# Editing an antibody against an SMI1-KNR4 protein

The target is an SMI1-KNR4 cell-wall protein from Corynebacterium: MINYEDFVGFDGSDFELGGLSPELLAEGFAFAPDWLPQDFKDFFLDYYSWTVNGTEILPPAPAVVWDNAQMHLFDNFREWYPDREDFYPIAKLNGASYLVFHRKSDGQVECGYYDFTDEAWYGGGPYESFEKWAYALLENKRD

The starting antibody Fv, numbered sequentially along each chain: VH: QVQLQESGAEVMKPGASVKISCKATGYTFTDSFMEWMKQRPGGGLEYIGEINPKIGKPYYNEKFKGKATFTADTSSNTAYMQLSSLTSEDSAVYYCARGMSLDNYWGQGTTLTVSS VL: DIELTQSPATLSVTPGDSVSLSCRASQSVFPLLHWYQQKSHEPPRLLIKYASTLASGIPSRFSGSGSGTDFTLSINSVETEDFGMYFCGQILNDNPTFGGGTKLEIK

Computed backbone of the complex, before any changes:
Amino acid sequence: MINYEDFVGFDGSDFELGGLSPELLAEGFAFAPDWLPQDFKDFFLDYYSWTVNGTEILPPAPAVVWDNAQMHLFDNFREWYPDREDFYPIAKLNGASYLVFHRKSDGQVECGYYDFTDEAWYGGGPYESFEKWAYALLENKRD
Amino acid sequence: QVQLQESGAEVMKPGASVKISCKATGYTFTDSFMEWMKQRPGGGLEYIGEINPKIGKPYYNEKFKGKATFTADTSSNTAYMQLSSLTSEDSAVYYCARGMSLDNYWGQGTTLTVSS
Amino acid sequence: DIELTQSPATLSVTPGDSVSLSCRASQSVFPLLHWYQQKSHEPPRLLIKYASTLASGIPSRFSGSGSGTDFTLSINSVETEDFGMYFCGQILNDNPTFGGGTKLEIK
């Protein structure tokens, strides 16, 4: 479970405390792949959003809780990569680079920074979960 | 061989508009974003924004909203940037780049001089 | 905006020296930090992508390191062709930003 207090000294991390009701969460995730990890879904029970490393991590969503940026990201990603249903874009970085979930052939889901031009992972990933990715940011801050 | 060829240098008066072109050859134009960069003399690079040429959808840095307008013409494999309401602050070299320079493909630069 | 602060502003060296250039970010950007070289009247040239990955065609005397907010570009045994400007850049979200640059000049 990601705890915002573990990130208090991390410059560039800002949690929006609160969370979605279970009903809004279910409605938002109905628009997203059904294989998205449970720890990612559960994150939004405690937090509306998380801004970290200059990106905003938002739930897949009805518009009432968030702006249109995540829906725009997802639609654009599907237009560029229509055959890559094994990926979900969490945040766009630049060019062909994204923070993603990737569903492997065995059904396990990994998380990290991925570049679609290089078809490669960066930043020490992939990580085996959203939580592992998040806490790896703290380890990398220490050099 | 990937090449990005920009239009030639421009000298403009304040209040005018200018359109800079970036012709792409050597790859499928719609397969990559096209980014635009500004560099003033002695200064660092500023990101203006990018365009998705497949759907013609632009994204702008907040600083350049209302200043820059991006278009792409897939029949000529050419991206365009229009700068409006020119001032002396717009005097700079402007670059187009493919893949945010991670592919290391940049136009040669277009020098814009705005003088009264 | 994420601010990138480069130091020193100017670095005067003799060919054959080894040097390190610093880039500090106002918040964590690891691994999304890149290094560029720019010679007079030329477009920038990518040297290092994703903090430490050498770009295609770049000599192995260049290397990148760092994490979090502190990044270093190293040049082992500077050659005469290496003199010019060096910029760091970050590519987070649709608001990339760049450092002010370090000028590498002959002593």

All structures and changes in binding here come from prediction, not measurement.

## Step 1: light Tyr50Leu

Problem: True or false: compared with the starting design, light Tyr50Leu changes predicted binding very little.

Solution: False; predicted binding deteriorates. In CDR-L2, the tyrosine hydrogen-bonds to target Ser97 and Asp115 and lies against target Tyr122. The leucine variant has no reliable pose, but the missing hydroxyl and ring are plausible causes.

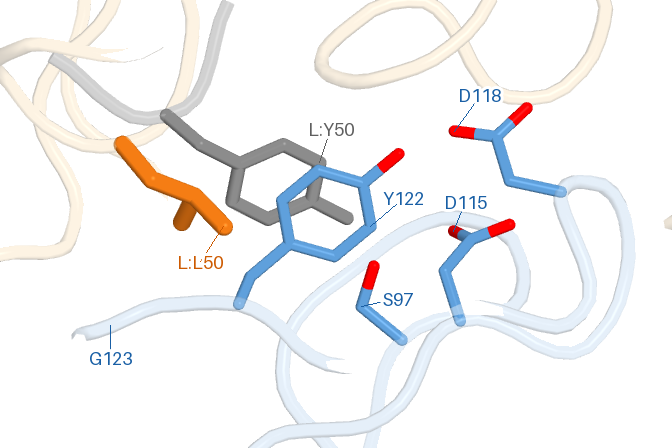
Light Tyr50Leu near target Ser97, Asp115 and Tyr122, with the old side chain gray, the new one orange and target residues blue. Here and below, any dashes link polar atoms that lie close in one sampled model; a bond that most other predictions lack is treated as absent in the text.

## Step 2: heavy Asp31Val

Problem: Is heavy Asp31Val likely to make the binder stickier toward the target?

Solution: No, it is predicted to be less sticky. This CDR-H1 aspartate only grazes target Trp80, and the variant cannot be placed with confidence, so the contacts leave the loss unexplained.

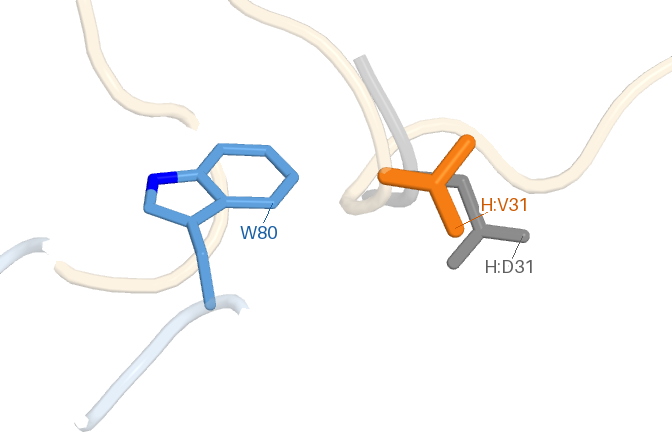
Heavy Asp31Val, overlaid on the earlier pose, near target Trp80.

## Step 3: light Asn93Gly

Problem: Does the light Asn93Gly variant still hold onto the target as well as before?

Solution: No, its predicted hold is weaker. In CDR-L3, the asparagine hydrogen-bonds to the backbone of target Gly54 and shares a backbone bond with target Leu93. The variant's pose is uncertain, but losing the side-chain amide probably removes an anchor.

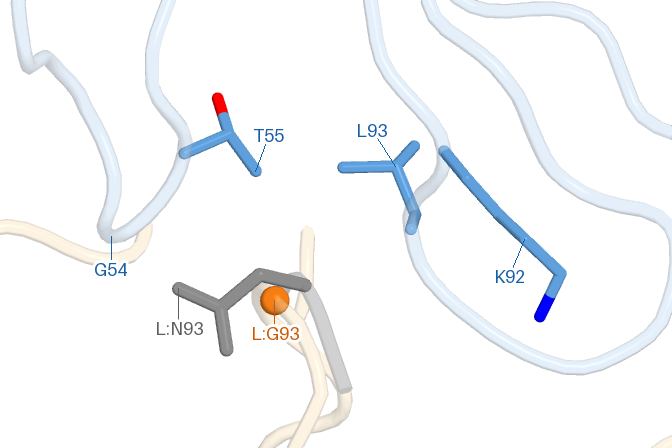
Light Asn93Gly near target Gly54 and Leu93.

## Step 4: heavy Leu102Gln

Problem: True or false: heavy Leu102Gln leaves predicted binding about the same.

Solution: False; predicted binding improves greatly, and this variant becomes the current lead. The CDR-H3 leucine hardly reaches target Ser97 and Asp115. Glutamine hydrogen-bonds to target Asp115 and the backbone of target Asn94, and rests against target Ala96 and Thr117. Heavy Glu35, heavy Ser101 and light Asp94 also gain hydrogen bonds to target Asn94. An amide, able to both donate and accept such bonds, seems to suit this polar patch.

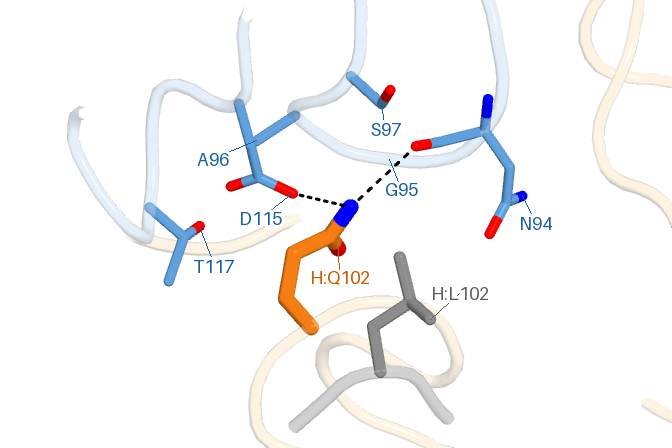
Heavy Leu102Gln near target Asn94, Ala96, Asp115 and Thr117.

## Step 5: heavy Phe33Met

Problem: Is heavy Phe33Met likely to make the current lead stickier?

Solution: No, it is predicted to be far less sticky. The CDR-H1 phenylalanine contacts target Trp80, Lys92 and Gly95, whereas methionine keeps only Trp80. The salt bridge from heavy Glu50 to target Lys92 also disappears, suggesting that the flat ring supports its neighbors better than a flexible chain does.

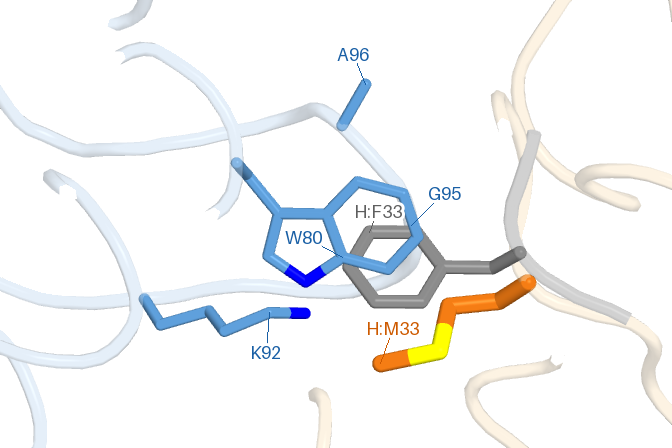
Heavy Phe33Met near target Trp80, Lys92 and Gly95.

## Step 6: heavy Ser101Thr

Problem: Does the heavy Ser101Thr variant hold on as well as the current lead?

Solution: No, it is predicted to hold less well. The CDR-H3 serine hydrogen-bonds to target Asn94, while threonine merely brushes target Asn94 and Ser97. The hydroxyl remains, but the extra methyl may keep it out of position.

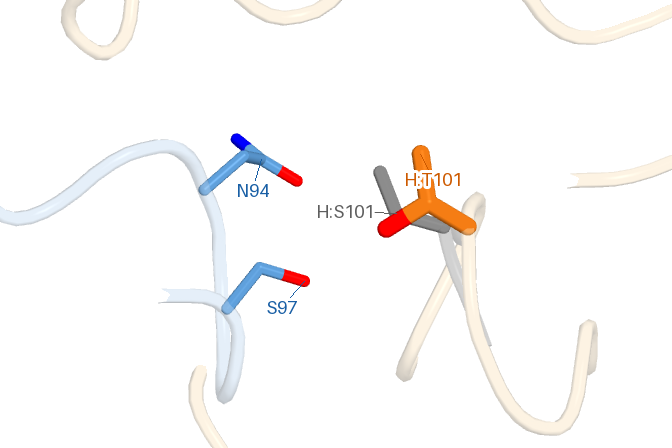
Heavy Ser101Thr near target Asn94 and Ser97.

## Step 7: light Leu32Ile

Problem: True or false: light Leu32Ile makes little difference to predicted binding.

Solution: False; predicted binding deteriorates sharply. Both side chains contact target Leu93 and Tyr113 from CDR-L1, so the direct contacts do not explain it. Heavy Met100 and light Asp94 lose contacts with target Asn94, perhaps because isoleucine's branch near the backbone shifts the surrounding loops.

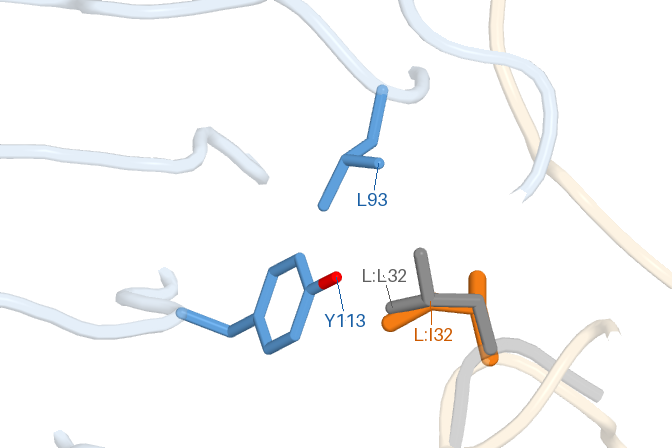
Light Leu32Ile near target Leu93 and Tyr113.

## Step 8: light Leu92Gly

Problem: Is light Leu92Gly likely to make the binder stickier?

Solution: Yes, it is predicted to be stickier and becomes the current lead. The CDR-L3 leucine lies against target Asn53 and Gly54; glycine instead hydrogen-bonds through its backbone to target Thr55. Less bulk and more flexibility may let the loop settle closer, offsetting the lost bond between light Asp94 and target Asn94.

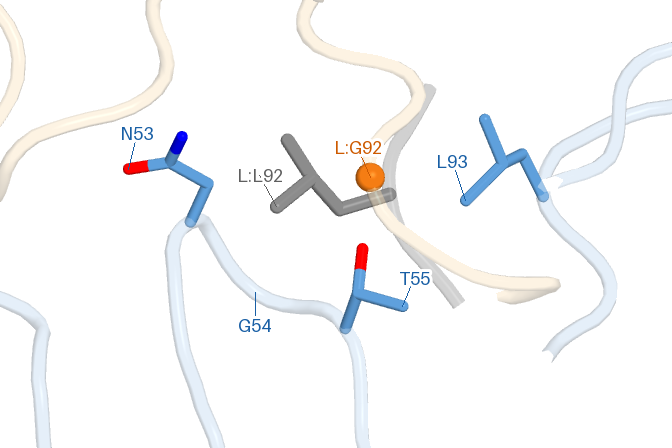
Light Leu92Gly near target Asn53, Gly54 and Thr55.

## Step 9: light Ile91Gly

Problem: Does the light Ile91Gly variant keep the current lead's hold on the target?

Solution: No, the modelled hold weakens. Glycine trades this CDR-L3 isoleucine's packing against target Asn94 for a backbone bond to it. Heavy Gln102 also loses its bonds to the backbone of target Asn94 and Ala96, so the isoleucine's bulk may help position that target loop.

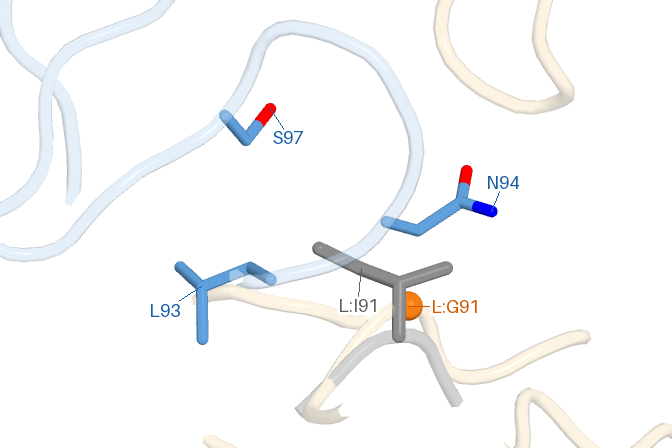
Light Ile91Gly near target Leu93, Asn94 and Ser97.

## Step 10: heavy Asp31Lys

Problem: True or false: heavy Asp31Lys barely alters predicted binding.

Solution: False; predicted binding declines. Lysine, like aspartate, only skims target Trp80. Elsewhere, heavy Gln102 loses its bond to the backbone of target Ala96. Since valine also fares worse, aspartate may help indirectly through charge or loop shape, though the contacts do not show how.

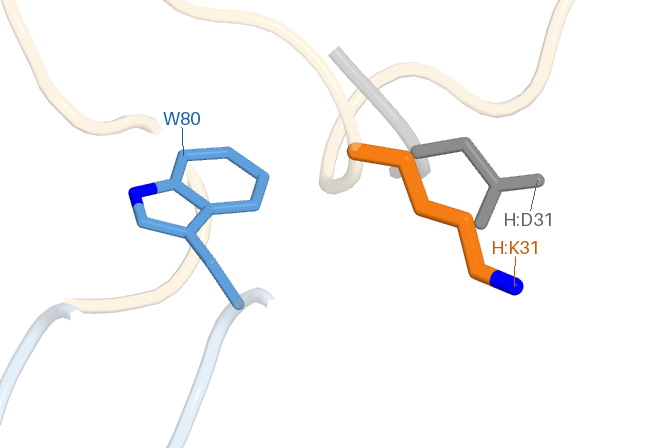
Heavy Asp31Lys near target Trp80.

## Step 11: light Asn93Ile

Problem: Is light Asn93Ile likely to increase stickiness toward the target?

Solution: No, predicted stickiness falls steeply. Isoleucine touches target Asn53 and Gly54 but cannot make asparagine's side-chain hydrogen bond to the latter. Bonds from heavy Glu35 and Ser101 to target Asn94 vanish, as does the one from light Gly92 to target Thr55. Together with the glycine result, this suggests that the amide matters more than filling space.

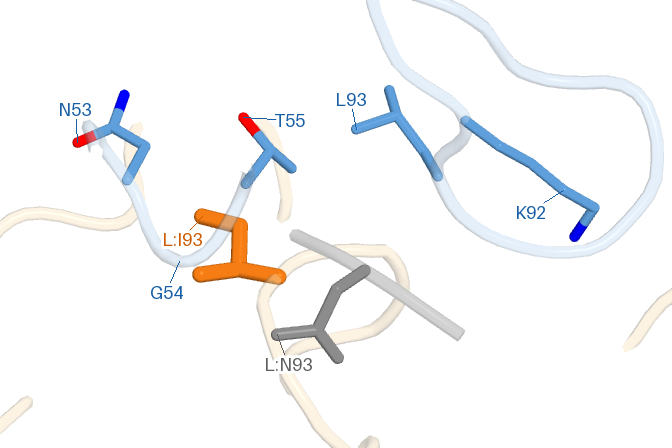
Light Asn93Ile near target Asn53, Gly54 and Thr55.

## Step 12: light Ser28Glu

Problem: Does the light Ser28Glu variant hold onto the target as well as before?

Solution: Yes, it is predicted to hold even better and becomes the current lead. In CDR-L1, glutamate keeps serine's contact with target Phe10 and backbone bond to target Asp11. It gives up a hydrogen bond to target Asn53 but adds packing against Asp11. No salt bridge appears, so the longer side chain may be what helps, though the contacts explain the gain only weakly.

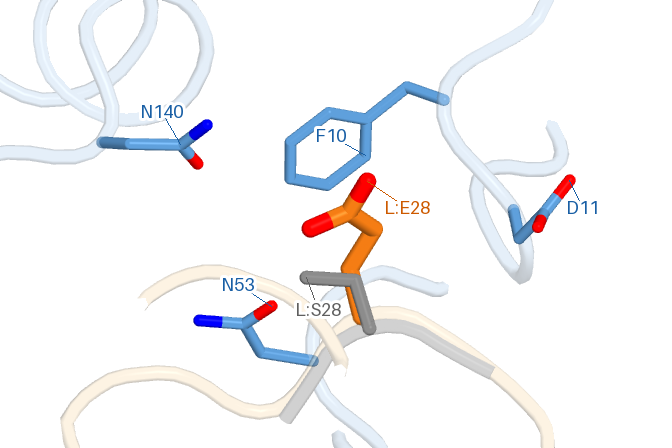
Light Ser28Glu near target Phe10, Asp11 and Asn53.

## Step 13: light Tyr50Pro

Problem: True or false: light Tyr50Pro has little effect on predicted binding.

Solution: False; predicted binding becomes much weaker. Proline still touches target Tyr122 and gains a backbone bond with target Gly123, but the bonds to target Ser97 and Asp115 are gone. Heavy Gln102 loses its own bonds to target Asn94 and Asp115. As with leucine, the missing ring and hydroxyl are the likely cause.

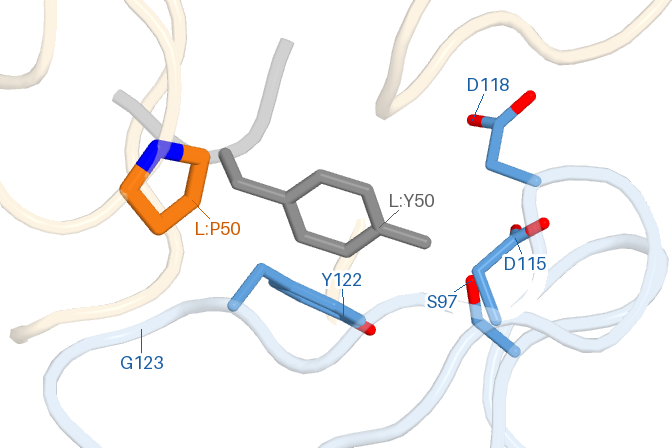
Light Tyr50Pro near target Ser97, Asp115, Tyr122 and Gly123.

## Step 14: heavy Ser101Lys

Problem: Is heavy Ser101Lys likely to give a stickier binder?

Solution: No, it is predicted to be much less sticky. Serine hydrogen-bonds to target Asn94, while the lysine variant yields no trustworthy pose. Given the threonine result, this site probably has little room for anything larger than serine.

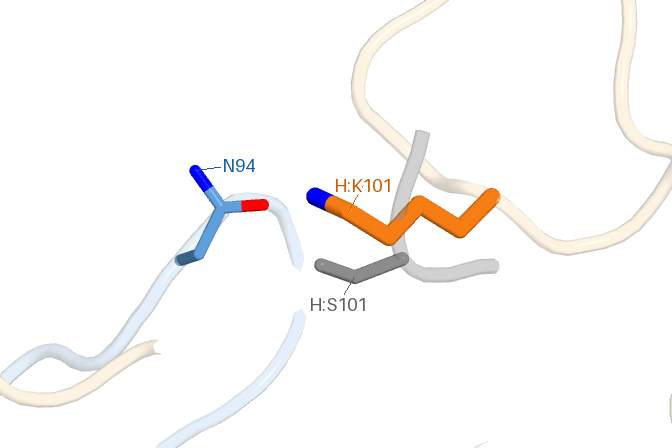
Heavy Ser101Lys, overlaid on the earlier pose, near target Asn94.

## Step 15: light Pro31Met

Problem: Does the light Pro31Met variant hold on as firmly as the current lead?

Solution: No, its predicted hold is far weaker. The CDR-L1 proline sits against target Tyr113 and Gly123, and methionine keeps only Gly123. Heavy Ser101 and Gln102 lose their bonds to target Asn94, hinting that proline's rigid ring helps seat the whole antibody.

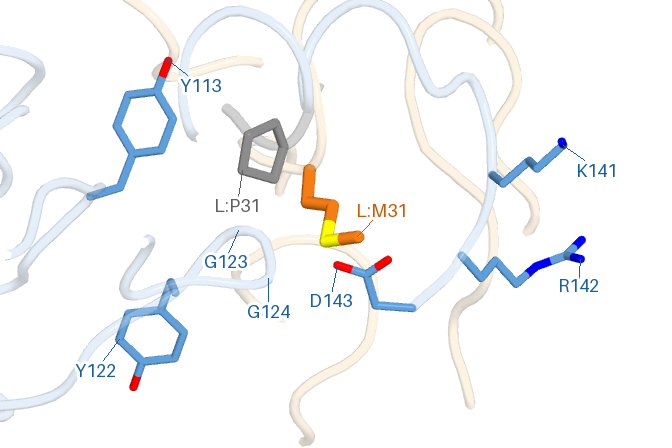
Light Pro31Met near target Tyr113 and Gly123.

## The final design

The best design carries heavy Leu102Gln + light Leu92Gly + light Ser28Glu. Its interface is modelled with confidence, and its predicted binding is far better than that of the starting design.

Its sequence: VH: QVQLQESGAEVMKPGASVKISCKATGYTFTDSFMEWMKQRPGGGLEYIGEINPKIGKPYYNEKFKGKATFTADTSSNTAYMQLSSLTSEDSAVYYCARGMSQDNYWGQGTTLTVSS VL: DIELTQSPATLSVTPGDSVSLSCRASQEVFPLLHWYQQKSHEPPRLLIKYASTLASGIPSRFSGSGSGTDFTLSINSVETEDFGMYFCGQIGNDNPTFGGGTKLEIK

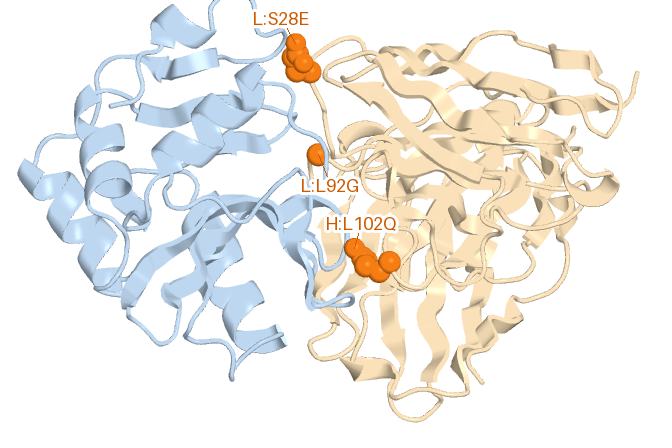
The final complex, with the target pale blue, the binder pale orange and the changed side chains as orange spheres.

## What this target wants from a binder

The predictions favor a hydrogen-bond network around target Asn94 and Asp115: glutamine at heavy 102, a small serine at heavy 101 and tyrosine at light 50. Heavy Glu35 joins this network, and light Ile91 packs beside it.

Near target Gly54 and Thr55, they favor glycine at light 92 and asparagine at light 93. Glutamate at light 28 suits the edge by target Phe10 and Asp11.

Elsewhere, shape appears to matter: an aromatic ring at heavy 33 against target Trp80 and Lys92, and proline at light 31 with leucine at light 32 against target Tyr113. Salt bridges join heavy Glu50 and light Asp94 to target Lys92, and light Lys49 to target Asp118, though no edit tests them directly.

The predictions argue against replacing the polar anchors with nonpolar side chains, enlarging heavy 101, stripping light 91 to glycine, or swapping heavy Asp31 for valine or lysine. Even conservative swaps can be costly, and many of the unfavorable edits also disturb contacts around target Asn94.